Q: The target is a DUF1488 domain-containing protein from Microvirga: MRSDDPTWRQDIGALVFRPEGHQGGCFVHRLAFRSLGQETFRESCEAFFRSHEDVFERAAQAKIQRAGVSSTENFHLTSRDIRRALGEASGPL

The starting nanobody, numbered sequentially along its chain, is: QVQLVESGGGLVQVGGSLRLSCVVSGSNFSDAVVGWYRQAPGKRREMVADIYTDGVTDYAGSVKGRFTISRDNAKKTSYLQMNNVKPEDTGVYYCRLFGDSYYWGQGTQVTVSS

The two are predicted to dock like this:
Amino acid sequence: MRSDDPTWRQDIGALVFRPEGHQGGCFVHRLAFRSLGQETFRESCEAFFRSHEDVFERAAQAKIQRAGVSSTENFHLTSRDIRRALGEASGPL
Amino acid sequence: QVQLVESGGGLVQVGGSLRLSCVVSGSNFSDAVVGWYRQAPGKRREMVADIYTDGVTDYAGSVKGRFTISRDNAKKTSYLQMNNVKPEDTGVYYCRLFGDSYYWGQGTQVTVSS
């Protein structure tokens, strides 16, 4: 979400944010955070997201382009997608 | 169309073992998280175990050390090995797939008897 905080979907165990210029939601399962070395509870996932917003945004935009995601579609990011964004352009996680 | 088929449920004695299977068709299984959930009569469906795309797992505290979730991406199958079962493990066990969307199987009954 460009101006909004991410939302937590307890029913599916995921953090959801809206990439810039995208109408659909980008879903990140709580275990993606564990795969990245983080805890999986809401507050930990949200804190990690906030401290790495540029990385998540870059990963989402790259996936939209790579997978041809239409602007209204929901999609998900895996830890692999996030690592790819980290390895190409940004500082350490 | 995505289908999830659970199998392996049935009657098991306290302290015994049972292995559940969930076969998935019609989806990109390798990019999906697989979960096992259970529902006892009159209770909400609760998470039992999750296995991530890279094999990272998580378990409910009540089953940790007794149950093991695994996946075989080539067979598009997840397994739940249930060891040392207890009466409180009785319920309908559901497979869940979390990917581009999320899907539930129809469930398989597990009944633990003494």

A: All structures and binding effects here are computed, not measured.

Q: The first round makes Y52F and Y102D in the binder. Y52 packs on target L31, A32 and S35 and hydrogen-bonds to the S79 backbone, while Y102 rests on target I12. Do these edits weaken predicted binding?

A: Yes, they do, and no reliable pose emerges. Placing a charge beside hydrophobic I12 may be costly, though the lost hydroxyl at 52 could also matter. The start remains the working design.

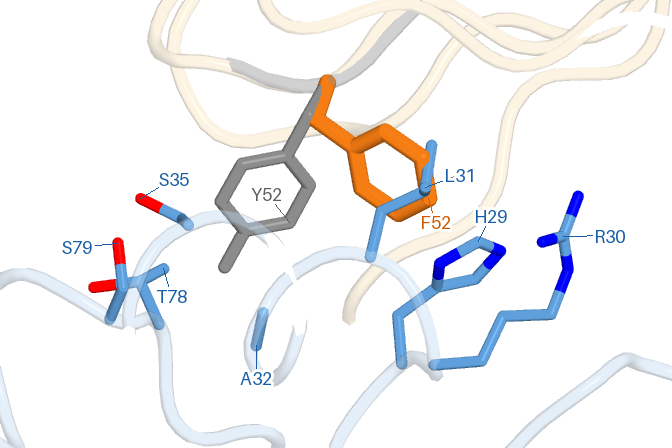
Y52F overlaid on the earlier pose near target L31, A32, S35 and S79, with the old side chain gray, the new one orange and target residues blue. The close-ups each come from a single predicted structure, whose polar contacts are dashed; a bond that most other predictions lack is treated as absent in the text.

Q: What's the verdict on D58H with Y102V? D58, in CDR2, forms salt bridges with target R30 and R34, and Y102, in CDR3, covers I12.

A: Unfavorable: much weaker predicted binding, with the placement uncertain. Histidine gives up the negative charge that suits those arginines, and valine offers less surface than a ring. Either could be responsible.

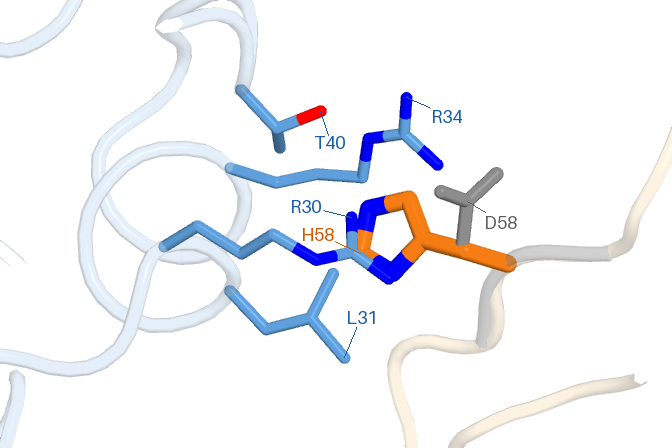
D58H overlaid on the earlier pose near target R30 and R34.

Q: What is the expected outcome of Y52N with T57K? Y52 lies against the target's L31–S35 helix, and T57 bonds to target R34 through its backbone.

A: Probably improved binding, so this becomes the working design. N52 packs on L31 and hydrogen-bonds to its backbone and to S35, while K57 keeps the backbone bond. Binder D54 gains a hydrogen bond to target S79 and a salt bridge with R83. The smaller residue at 52 may let CDR2 settle closer, though neither edit is tested alone.

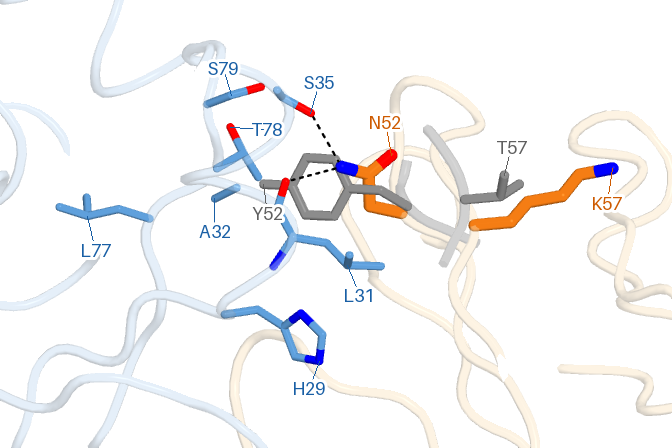
Y52N and T57K with target L31, A32, S35 and S79.

Q: D54 now holds target S35, S79 and R83, and D58 pairs with R30 and R34. Does D54G with D58E lose or gain affinity?

A: It loses predicted affinity, and the pose shifts. G54 makes no lasting contact. E58 keeps R30 and reaches target L31 and T40, but lets go of R34. Those lost charge pairs plausibly outweigh a new one between binder D31 and target R80.

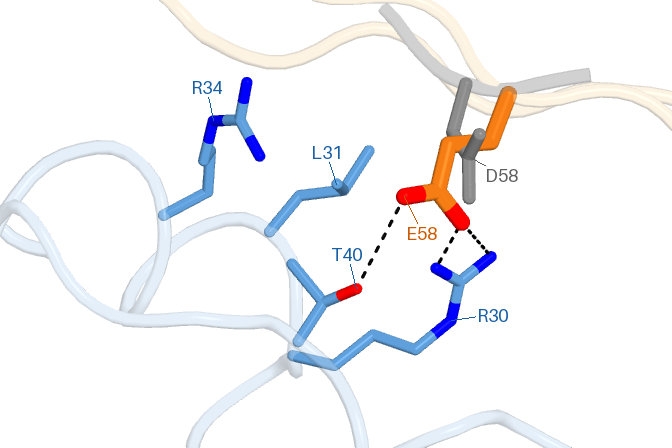
D58E with target R30, L31, R34 and T40.

Q: Is binding preserved with K57T and Y102F? K57 makes the backbone bond to target R34, and Y102 now packs on target I12 and F27.

A: Preserved and greatly improved, by prediction, and both edits enter the working design. The restored T57 keeps the backbone bond, and F102 has the same partners as the tyrosine. Binder R96 regains hydrogen bonds to target H29 and the I12 backbone, and binder D100 packs on F75, though binder F98 leaves I12. A ring without a hydroxyl may suit this hydrophobic patch better, but removing the lysine could also help.

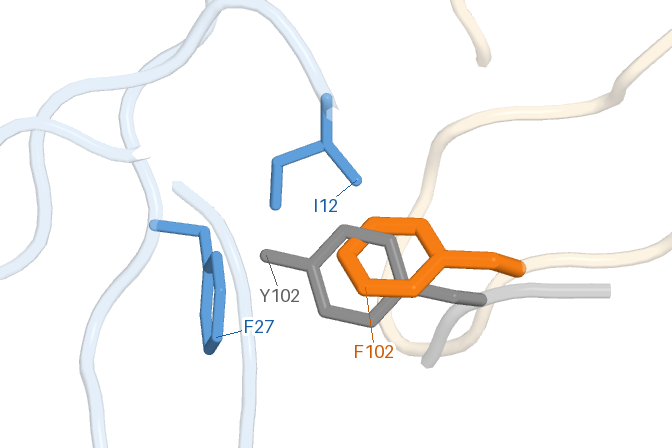
Y102F with target I12 and F27.

Q: Does I51F with F98Y weaken binding? I51 only grazes target L31, while F98, in CDR3, packs on target A14, H29 and H76.

A: Yes, greatly, in the prediction. F51 stays marginal, and Y98 keeps only H29. Binder R96 loses its bond to H29, and binder D31 its salt bridge with target K63. The added hydroxyl may fit poorly, although bulk at 51 could also disturb the nanobody.

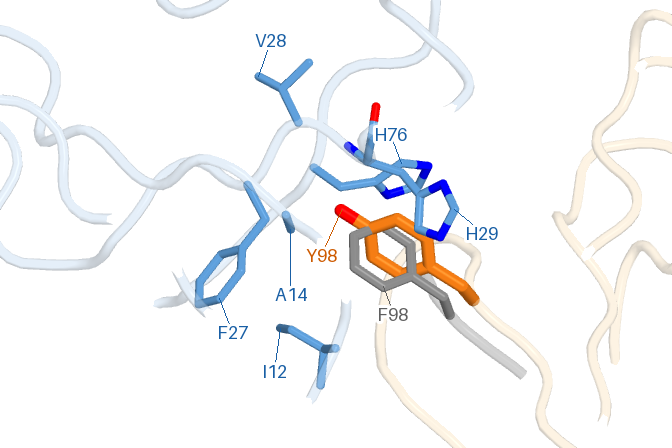
F98Y with target A14, H29 and H76.

Q: What's the verdict on D54E with D100E? D54 engages target S35, S79 and R83. D100 packs on target F75 and hydrogen-bonds with the side chain and backbone of H76.

A: Unfavorable: weaker predicted binding. E54 keeps its partners, but E100 only brushes target N74 and H76. Although binder G99 picks up a backbone bond to H76, the pattern suggests that position 100 needs aspartate's shorter reach.

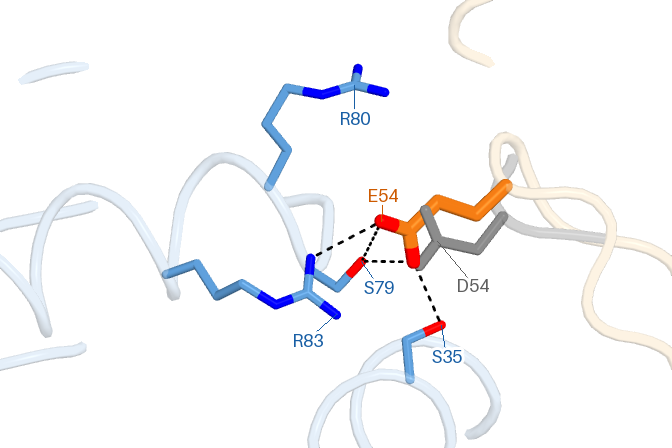
D54E with target S35, S79 and R83.

Q: What is expected of D50R with I51L? D50 packs on target H29 and pairs with R30, and I51 is just within reach of target L31.

A: Probably much diminished binding, with no dependable pose. Arginine at 50 would face another arginine, making repulsion a likelier cause than the mild edit at 51.

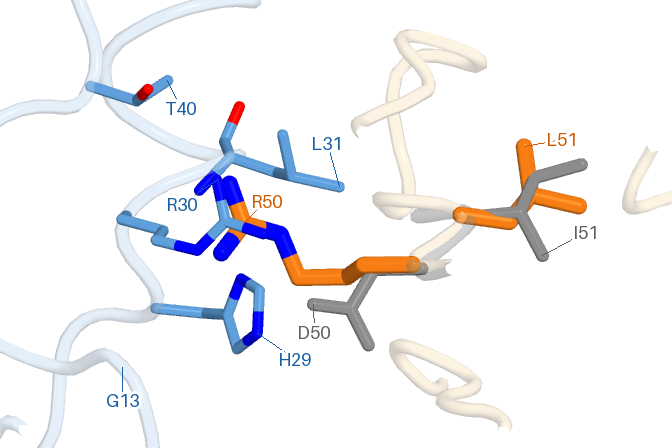
D50R and I51L overlaid on the earlier pose near target H29, R30 and L31.

Q: V33, in CDR1, packs on target H29, and N52 bonds to target L31 and S35. Does V33N with N52G lose or gain affinity?

A: It loses a great deal of predicted affinity. N33 adds a hydrogen bond to H29, but binder R96 loses its bonds to H29 and I12. G52 scarcely meets L31, and binder D54 releases S79. Glycine may leave CDR2 unanchored, and N33 may compete with R96.

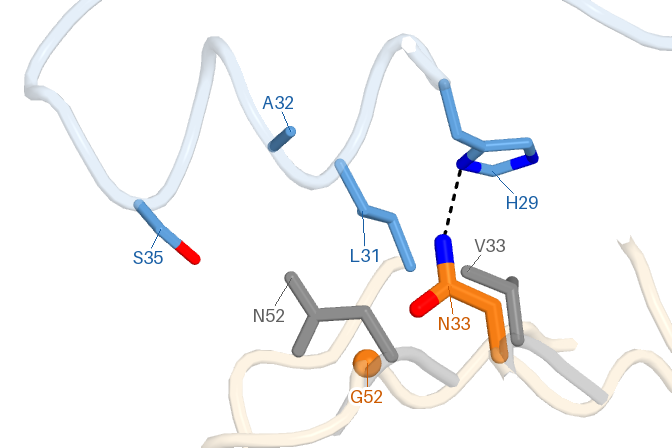
N52G and V33N with target H29, L31 and S35.

Q: Is binding preserved with V33F and D54K? V33 sits against target H29, and D54 bonds to S35, S79 and R83.

A: No, it's predicted to fall sharply, and the pose is unresolved. Phenylalanine may crowd H29, while lysine puts a positive charge near R83.

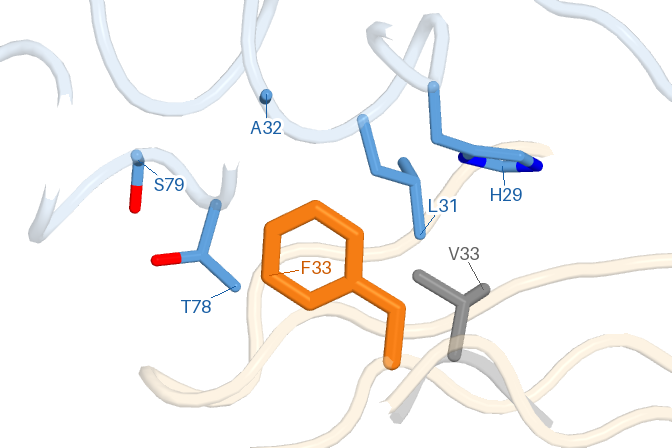
V33F with target H29, L31 and A32.

Q: Binder D31 pairs with target K63 and makes a backbone bond to H76, while F102 covers I12 and F27. Does D31H with F102S weaken binding?

A: Yes, the predicted drop is large. H31 keeps the backbone bond but not the salt bridge. S102 hardly reaches I12, and binder R96 loses its bonds to I12 and H29. Losing the charge pair and the hydrophobic cover may both count.

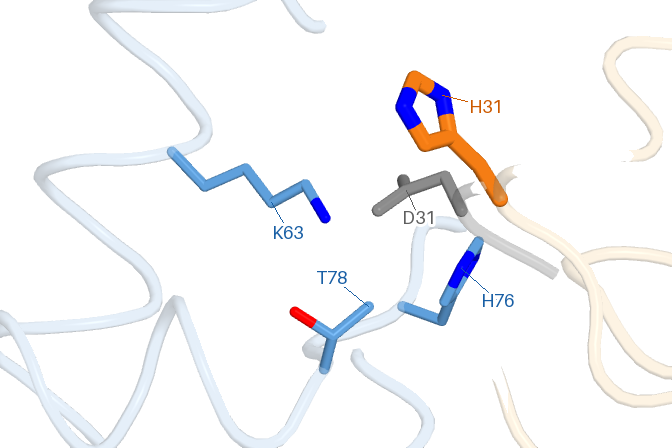
D31H with target K63, H76 and T78.

Q: What's the verdict on G99D with F102D? G99 skims target H76, and F102 lies on I12 and F27.

A: Unfavorable: far weaker predicted binding. D99 adds no firm contact, and D102 leaves F27 and only grazes I12. Binder D31 trades target K63 and H76 for R80. As with valine and serine, this fits a preference for a large nonpolar face at 102.

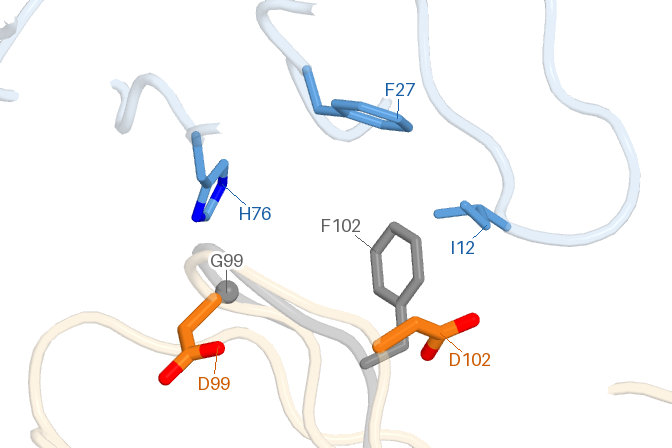
F102D and G99D with target I12, F27 and H76.

Q: What is the expected outcome of D58Q with F98L? D58 pairs with target R30 and R34, and F98 packs on A14, H29 and H76.

A: Probably much diminished binding. Neutral Q58 abandons the arginines for target T40. L98 keeps H29 and H76, adding a backbone bond to the latter, but misses A14. Both the lost charge and the reduced packing are plausible causes.

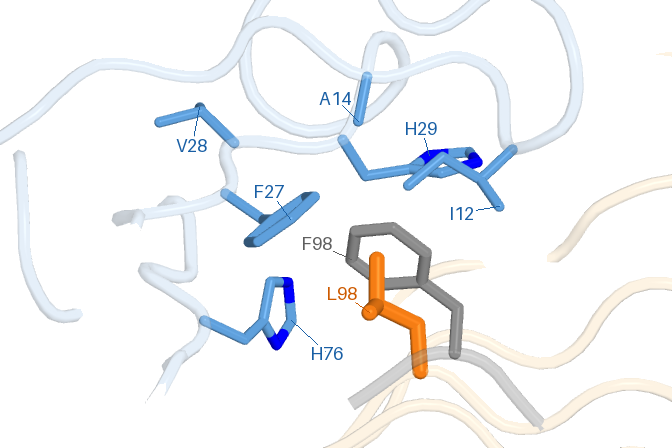
F98L with target A14, H29 and H76.

Q: V56 packs on target R34, and D58 bridges R30 and R34. Does V56F with D58E lose or gain affinity?

A: It loses predicted affinity. F56 extends its packing to target S35, but E58 again pairs only with R30, and binder D31 loses K63 and H76 while gaining R80. Aspartate's length seems better matched to the arginine pair.

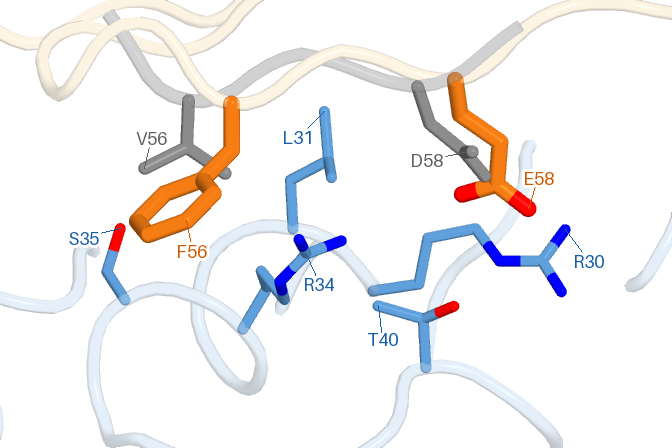
D58E and V56F with target R30, R34 and S35.

Q: Is binding preserved with V33D and F98Y? Both original residues pack on target H29, and F98 also meets A14 and H76.

A: No, it's greatly reduced in the prediction. D33 makes only glancing contact with H29 and H76. Y98 holds both histidines but again misses A14. Added polarity may spoil the packing around H29.

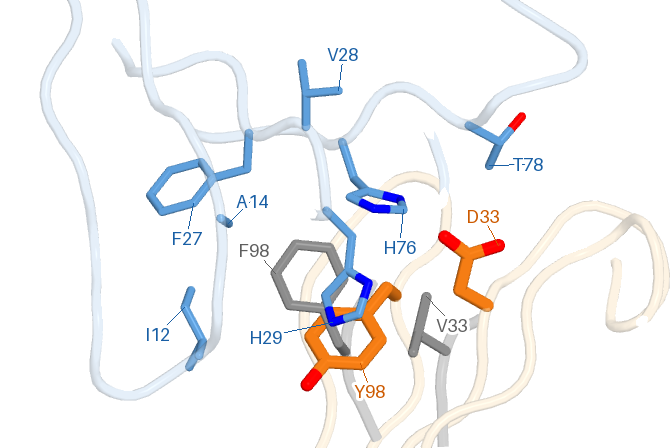
F98Y and V33D with target A14, H29 and H76.

Q: Does F98V with G99S weaken binding? F98 spans target A14, H29 and H76, while G99 lightly touches H76.

A: Yes, it's predicted to. Both new residues merely brush H76, and binder D100 loses its F75 packing and some bonding to H76. Valine is probably too short to fill the ring's place. The contacts don't explain why this costs less than other variants at 98.

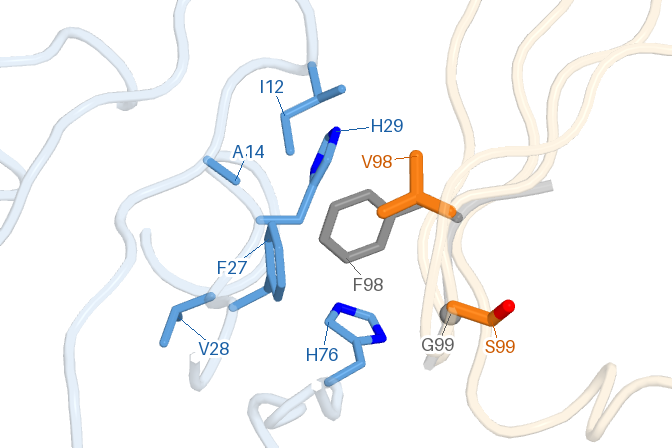
F98V and G99S with target A14, H29 and H76.

Q: What's the verdict on F98L with D100E? F98 packs on target A14, H29 and H76, and D100 grips F75 and H76.

A: Unfavorable: much weaker predicted binding. L98 again misses A14, and E100 gives up the H76 bonds, only skimming N74 and F75. Together they probably loosen CDR3's hold on this target loop.

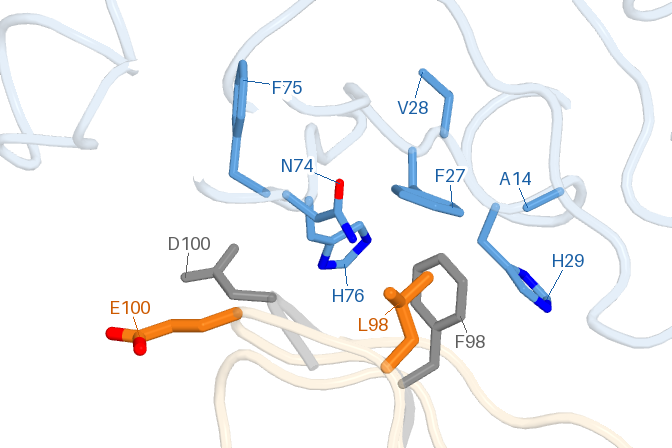
F98L and D100E with target A14, H29, F75 and H76.

Q: What is expected of V33I with F98E? V33 rests on target H29, and F98 on A14, H29 and H76.

A: Probably far weaker binding, with no trustworthy pose. A charge in place of the packed ring seems more disruptive than isoleucine's extra carbon, but the edits aren't separated.

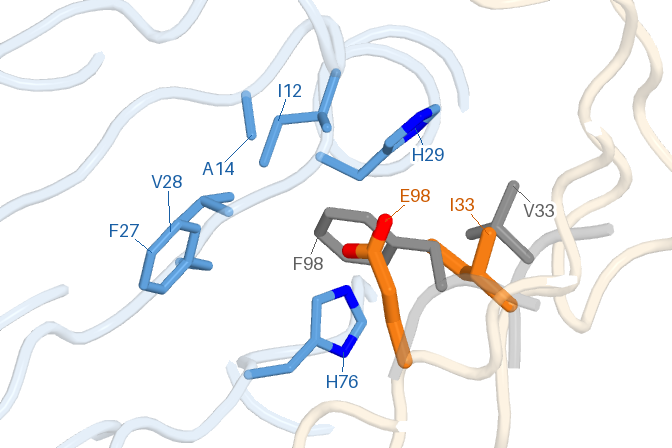
F98E and V33I with target A14, H29 and H76.

Q: Which design comes out best overall?

A: The working design from round five, which differs from the start by Y52N and Y102F. It is predicted to bind far better, with moderate confidence in its interface.

Its sequence is: QVQLVESGGGLVQVGGSLRLSCVVSGSNFSDAVVGWYRQAPGKRREMVADINTDGVTDYAGSVKGRFTISRDNAKKTSYLQMNNVKPEDTGVYYCRLFGDSFYWGQGTQVTVSS

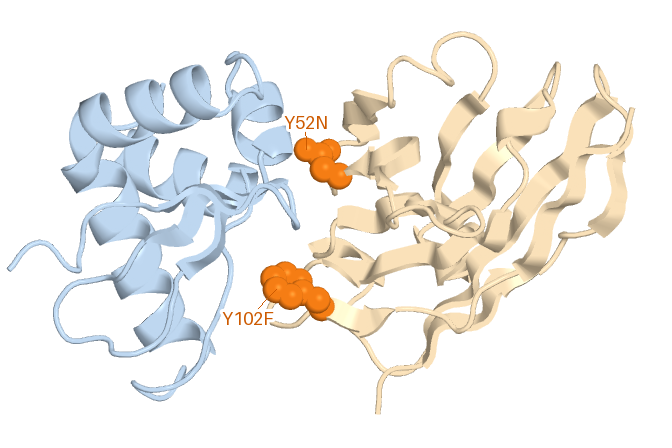
The final complex, with the target pale blue, the binder pale orange and side chains that differ from the start as orange spheres.

Q: What does this target want from a binder?

A: The predictions favor acidic residues facing its basic ones: binder D50 at target R30, D58 at R30 and R34, D54 at R83, and D31 at K63. They also favor compact hydrogen-bonding side chains, with N52 against the L31–S35 helix and D100 against the H76 loop. Nonpolar packing comes from V33 on H29, F98 on A14, H29 and H76, and F102 on I12 and F27, while binder R96 bonds to H29 and the I12 backbone.

They disfavor positive charge at 50 or 54, neutralizing 58, lengthening 58 or 100 to glutamate, replacing V33 or F98, and small or charged residues at 102. Since every round pairs edits, these single-position preferences remain inferences.